# Editing a minibinder against TmoC of toluene-4-monooxygenase

The binder covered an acidic surface on the TmoC subunit of toluene-4-monooxygenase from Actinomycetota, where strands, loops and short helices presented aspartates and glutamates alongside a tryptophan and an isoleucine.

Target sequence: MSDVEVGWADALELGELWEGDIIDVELHGEQVLLVHHAGGEILAFQGMCPHQEVLLADGNWNDESGVLECPGHHWQFDMRTGDGLNPTGCRLYRFPVRVADEQIQVGIPCDGVRHHNRANDS

Starting binder, 76 residues: SRALIRYIVENVVNLEDYEVEEFADRLSIEELEELLERLKARYEEVRGSGVAWKYRKVMRRARKVFYRKLRELRAQ

Modelled complex:
């Protein structure tokens, strides 16, 4: 990731995001999708599907494979990396994440730019 | 009550959103804590099964309501 300056926001109590599950939150106008992978890793992505304006959290989540399928046209994403799997070539924007005092915090960019998911051709 | 907690745990996937909201309003802090612990235990039993993702999605929506209510009560 770039060295974009971020403002840290409280997203969710750690206990509310059960291992193996996903949950979305809105933080300072950003749709953030939190993922609690098996093994304890917590990641944060832009939660708006790059194909359509639908929430990825409403999709089909498989915590065993780590694949999230968008509810719109069933685009699939590897939620350990953010990479599109079907189709390939797109990528979810990833927010910095940290846990402090049982609170999941997400780093929201302060650069004045909305960081959308890319449905790109590269 | 414990009867309500048991009912919710056994039937959460069949509850409509308004029912979840109404039930949450009837629960104390201690009852919500017990409910969430039991829902988490149930979630752990079903995750990884062939139907778990739909069950998980429905439980997630209900969980958000119960955690919100718990936060509201604790803030009083």

The site comprised two stretches of the target, E13 to D24 and A57 to E64. The binder met them with helix 3, helix 4 and the connecting loop. All structures were predictions, and effects on binding were inferred from computed interface scores rather than measured. Each mutant was made from and compared with the current lead, initially the starting design.

## 1. R60H

Binder R60, in helix 4, formed a salt bridge with target D21, hydrogen-bonded to the I22 and A57 backbones, and lay against I22 and I23. The histidine mutant was inferior by the score. H60 hydrogen-bonded to D21 and the I22 backbone but lost the salt bridge and the A57 bond, suggesting that arginine's charge and reach mattered.

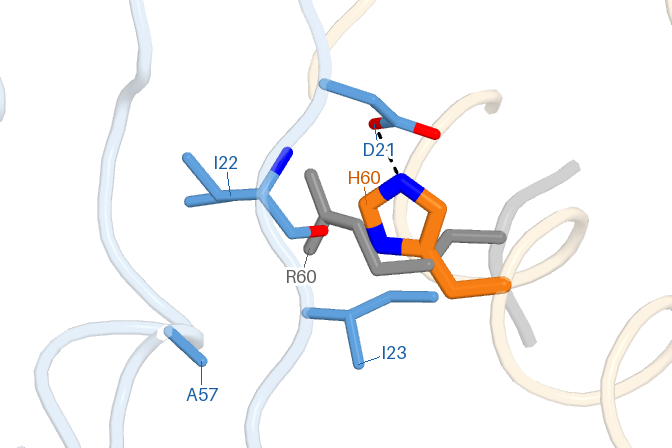
R60H beside target D21, I22, I23 and A57, with the old side chain gray, the new one orange and target residues blue. These views use one predicted model apiece and draw its polar contacts as dashes; only those that persist from model to model count as bonds in the text.

## 2. Y67V

Farther along helix 4, Y67 rested on target E16 and hydrogen-bonded to the G15 backbone. Valine proved inferior by the score. It still touched E16 but made no bond to G15, and was probably too small to replace the ring.

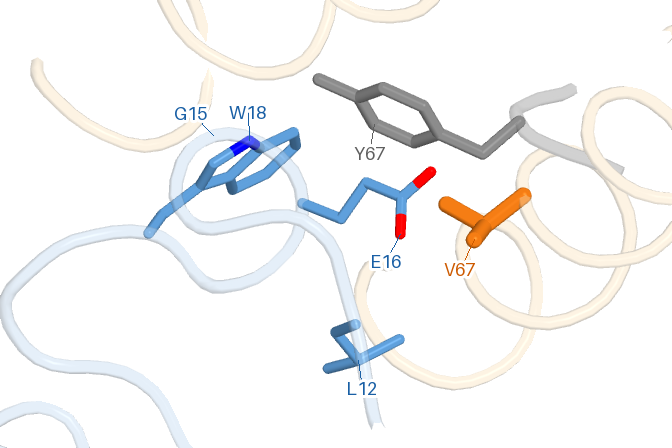
Y67V near target G15, E16 and W18.

## 3. Y43F, R56T and K57L

In helix 3, Y43 contacted target W18 and D21 and hydrogen-bonded to the backbone from E19 to D21. In helix 4, R56 touched target D21, bonded to the W61 backbone and paired with D63, while K57 lay against target D58.

Together the edits were superior by the score, and this mutant became the current lead. F43 lost the hydrogen bonds but covered target W18, G20 and D21, T56 made no lasting contact, and L57 stayed on D58. The contacts did not explain the gain, and no single edit could be credited.

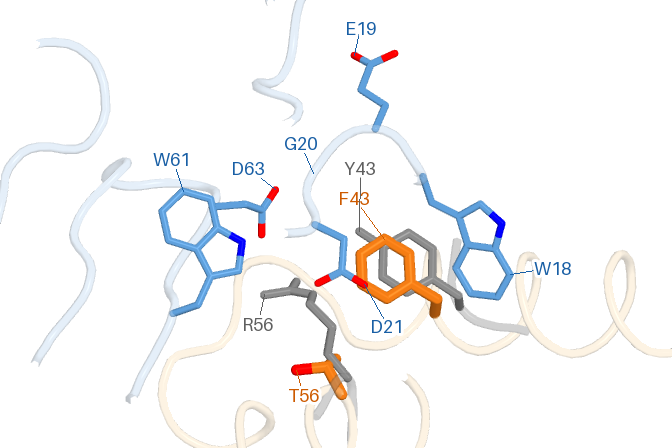
Y43F and R56T with target W18, D21, W61 and D63.

## 4. K40V

K40 in helix 3 leaned on target W18. By the score, valine was inferior to lysine. V40 still met W18, as did binder L39 now, but lysine's long, flexible chain may have fitted the indole better.

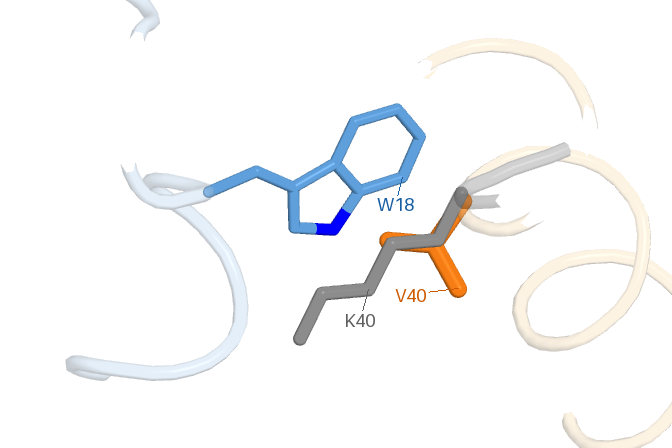
K40V next to target W18.

## 5. K40F, F43H and K64H

Binder K40 and F43 shared target W18, with F43 also touching G20 and D21. K64 in helix 4 lay on target I23 and held D24 through a salt bridge and a backbone hydrogen bond. The combination was far inferior by the score.

F40 and H43 remained on W18, and H43 bonded to the target E19 backbone instead of touching G20 and D21. H64 touched target E16 and I23 but released D24. That lost charge pair was a plausible cause, although the edits were not separated.

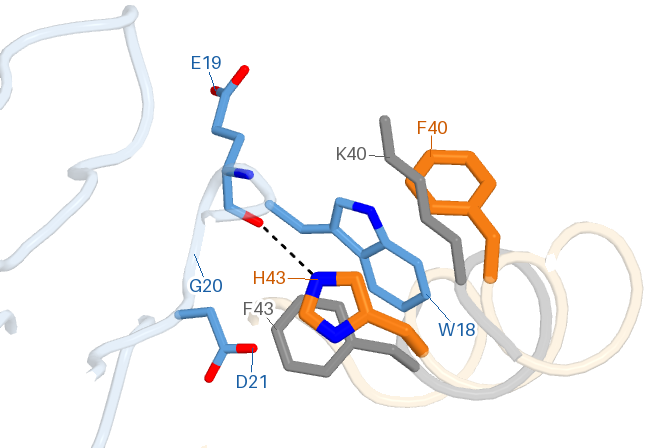
F43H and K40F beside target W18, E19, G20 and D21.

## 6. R63A

R63 in helix 4 touched target W18, bonded to the E16 backbone and formed a salt bridge with D21. Alanine was superior by the score and was carried forward. A63 kept only the W18 contact, while binder Y67 newly settled against W18. Removing the long side chain may have let the tryptophan nestle closer to the helix.

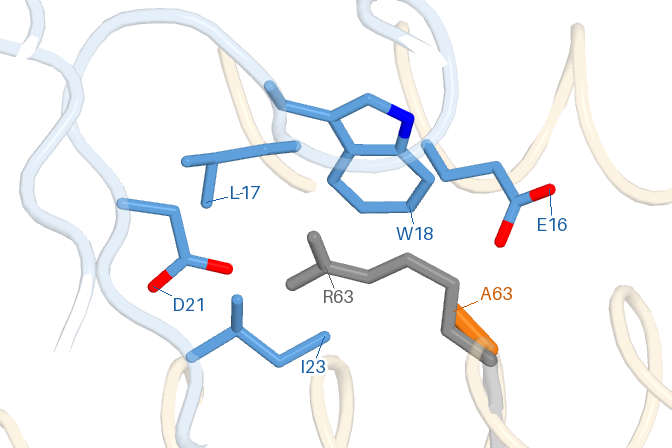
R63A among target E16, W18, D21 and I23.

## 7. A41E

A41 in helix 3 had no persistent contact with the target. The score left this mutant about level with the current lead, which was retained. E41 likewise stayed out of the interface, which probably explained the tolerance.

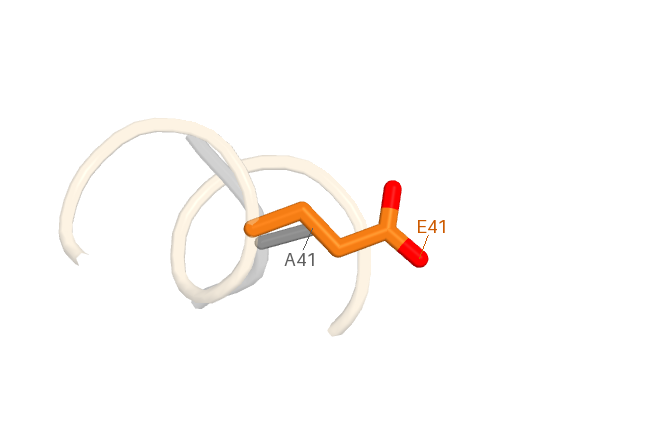
A41E, with no target residue near enough to be drawn.

## 8. A63L

Binder A63 sat against target W18. With leucine there, the design was far inferior by the score. L63 still touched W18, but binder R60 lost its hydrogen bond to the target I22 backbone, and contacts around the loop shifted. The added bulk probably disturbed the seating of helix 4.

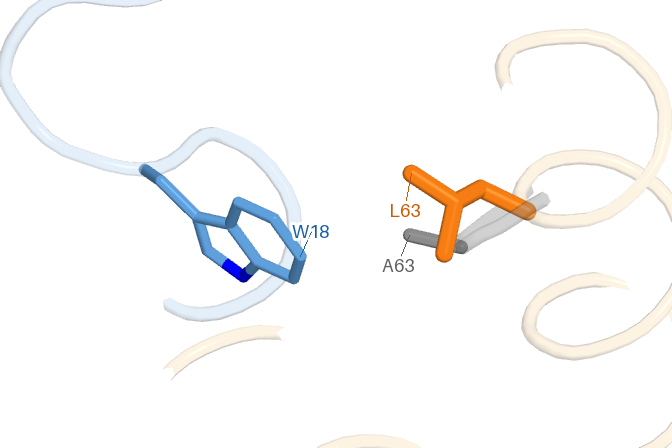
A63L against target W18.

## 9. Y67V

In the current lead, Y67 contacted target E16 and W18 and hydrogen-bonded to W18 and the G15 backbone. This time valine was far inferior by the score, and the complex could not be modelled reliably. The larger penalty suggested that the interface depended more on Y67 once it engaged W18.

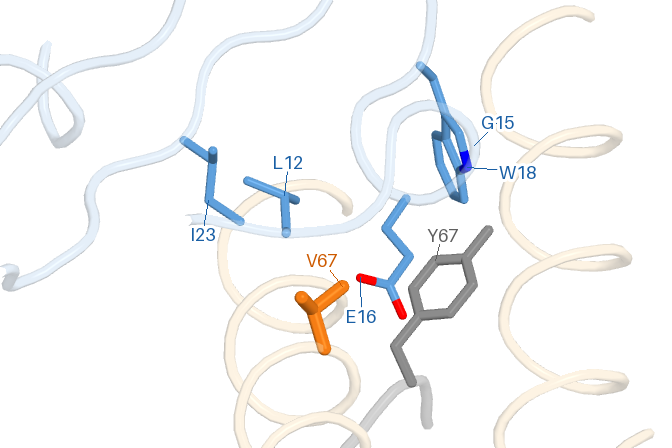
Y67V with target G15, E16, W18 and I23.

## 10. T56I

T56 in helix 4 had no stable partner on the target. The isoleucine mutant, superior by the score, became the current lead. I56 only grazed target D21, but binder M59 now reached target W18. The benefit may have been indirect, through better local packing or isoleucine's greater helix propensity.

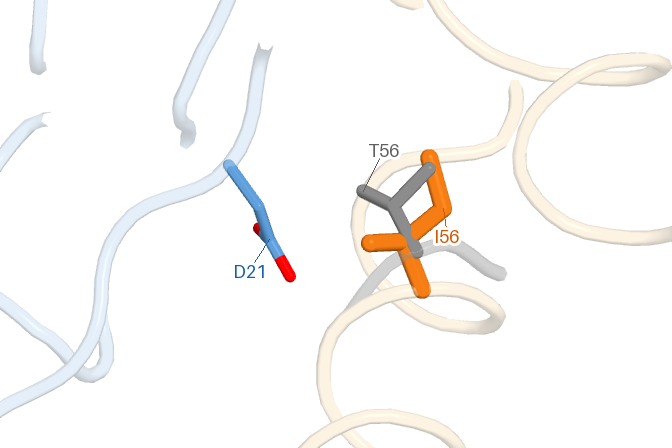
T56I near target D21.

## 11. R60Y

Binder R60 still paired with target D21, bonded to the I22 backbone and touched I22 and I23. Tyrosine was far inferior by the score, yielding no dependable binding arrangement. As with histidine, a ring apparently could not replace a long, positively charged side chain.

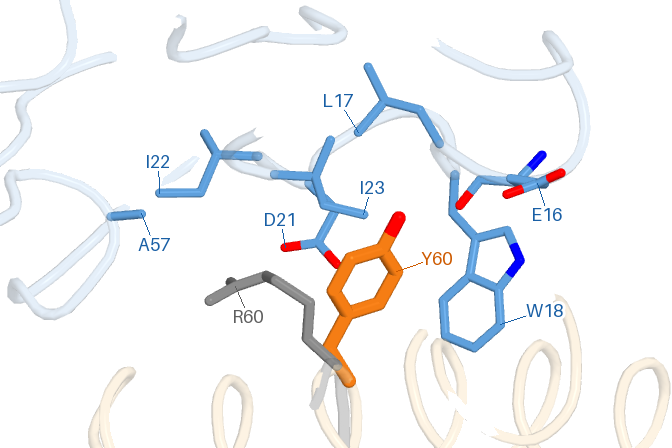
R60Y overlaid on the earlier design's pose, near target D21, I22, I23 and A57.

## 12. F43H, L57K and Y67F

Binder F43 covered target W18, G20 and D21, L57 touched D58, and Y67 engaged G15, E16 and W18. The mutant was roughly equivalent by the score, so the current lead stood.

H43 kept the same partners, K57 added a bond to the D58 backbone, and F67 stayed on E16 and W18 without hydrogen bonds. The ring at position 67 may therefore have mattered more than its hydroxyl, although gains and losses could have cancelled.

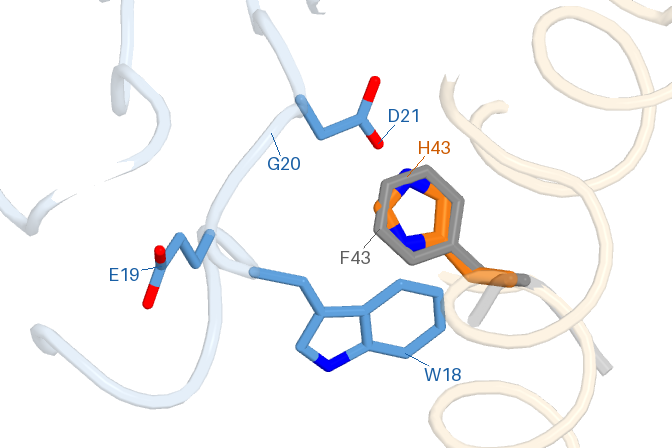
F43H beside target W18, E19, G20 and D21.

## 13. I56L

Binder I56 made only glancing contact with target D21. Its isomer leucine was far inferior by the score. L56 had no consistent contact, binder M59 left target W18, and the binder G48 backbone lost its bond to target D63. Side-chain shape may have helped position these neighbours, but the contacts hardly accounted for so large a drop.

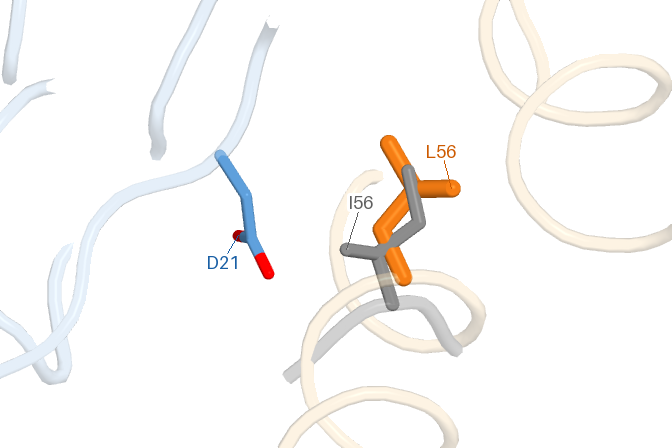
I56L near target D21.

## 14. F43W

F43 in helix 3 lay over target W18, G20 and D21. Enlarging it to tryptophan gave a mutant inferior by the score. W43 kept those partners, but the contacts of binder G48 with target D63 and binder M59 with W18 disappeared. The larger ring perhaps nudged its neighbours out of place.

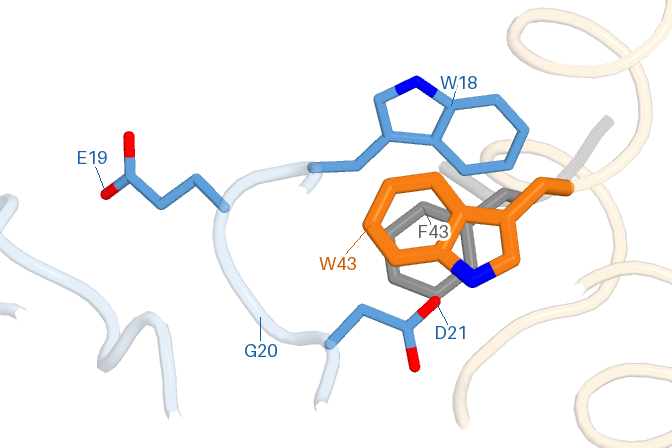
F43W with target W18, E19, G20 and D21.

## 15. W53N

Early in helix 4, W53 rested on target G59 and N60. By the score, asparagine was far inferior. N53 hydrogen-bonded to target N60 and the G59 and W61 backbones, while binder G48 lost its bond to target D63. The new polar bonds, which compete with water, apparently could not compensate for the broad indole surface.

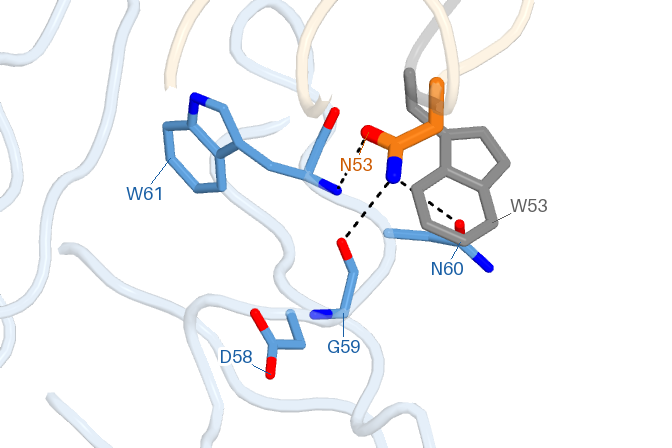
W53N beside target D58, G59, N60 and W61.

## 16. W53Y, R60M and Y67R

These edits spanned helix 4, where W53 met target G59 and N60, R60 held D21, I22 and I23, and Y67 engaged G15, E16 and W18. The mutant was far inferior by the score, and its placement on the target was uncertain. Losing R60's charge probably contributed, given the earlier edits there, but individual effects were unresolved.

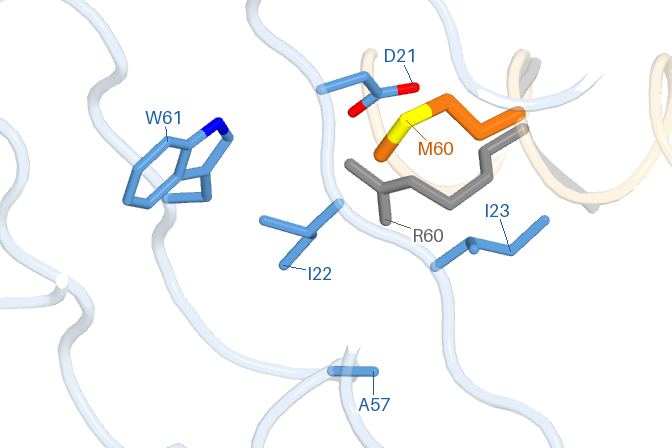
R60M overlaid on the earlier design's pose, near target D21, I22, I23, A57 and W61.

## 17. W53A, M59L and K64I

Also in helix 4, W53 covered target G59 and N60, M59 touched W18, and K64 held I23 and D24. Replacing them left the design far inferior by the score. A53 merely brushed target D58 to N60, L59 had no regular contact, and I64 touched E16 instead. Reduced packing and the lost D24 salt bridge could each have contributed.

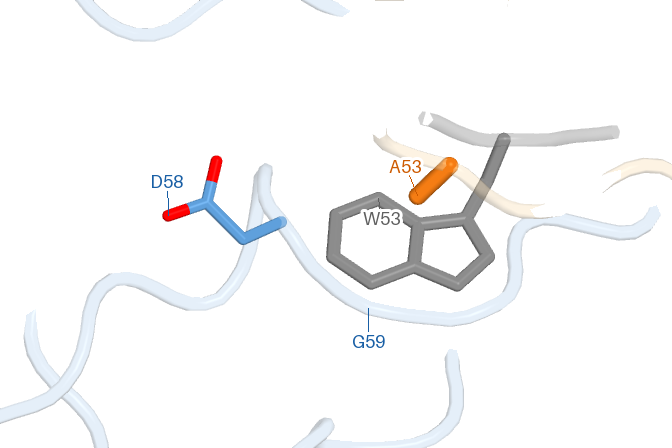
W53A near target D58 and G59, with the old binder overlaid on the new pose.

## 18. K40G

Binder K40 lay against target W18. The glycine mutant was far inferior by the score and gave no trustworthy model of the complex. Glycine offered W18 no side chain and may also have destabilized helix 3.

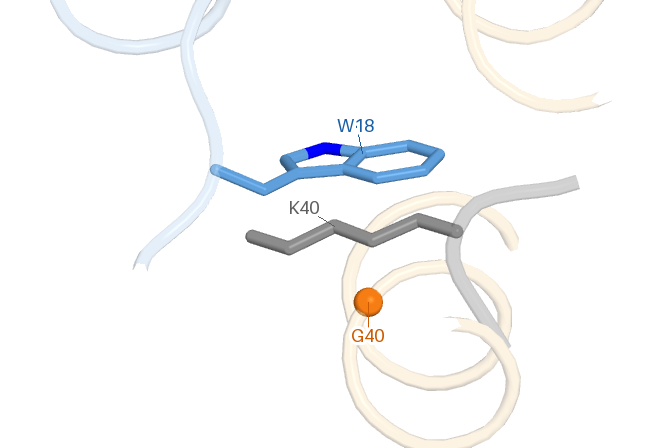
K40G next to target W18.

## The final design

The best design was mutant 10, which carried Y43F, R56I (by way of threonine), K57L and R63A. It was far superior to the start by the score, and its interface was predicted with confidence.

Final sequence: SRALIRYIVENVVNLEDYEVEEFADRLSIEELEELLERLKARFEEVRGSGVAWKYILVMRRAAKVFYRKLRELRAQ

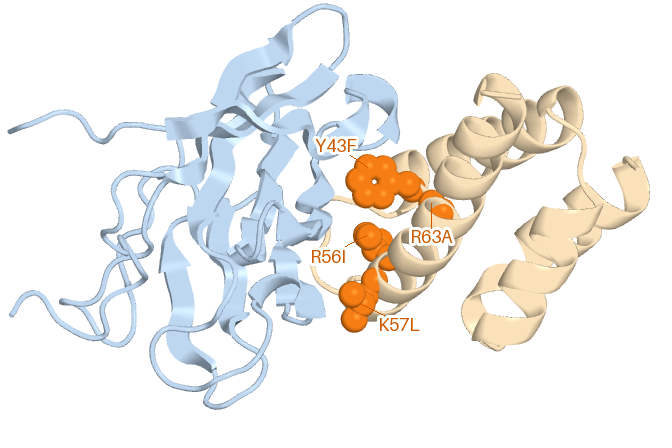
The final complex, with the target pale blue, the binder pale orange and side chains that differ from the start as orange spheres.

## What the predictions favored

The predictions favored a binder that enclosed target W18 with the long chains of K40 and M59, rings at positions 43 and 67, and a small alanine at 63. Around this cluster, positive side chains met the target's acids: binder R60 paired with D21, K64 with D24, R47 with D63, R61 with D58 and R71 with E16. Of these, only R60 was edited alone, and arginine was preferred. Tryptophan suited position 53, over target G59 and N60, and isoleucine suited 56 despite little direct contact.

The predictions disfavored bulk at binder position 63, replacing R60, shrinking K40, W53 or Y67, tryptophan at 43 and leucine at 56. Even on this acidic surface, an extra salt bridge or hydrogen bond appeared not to be worth a poorer fit.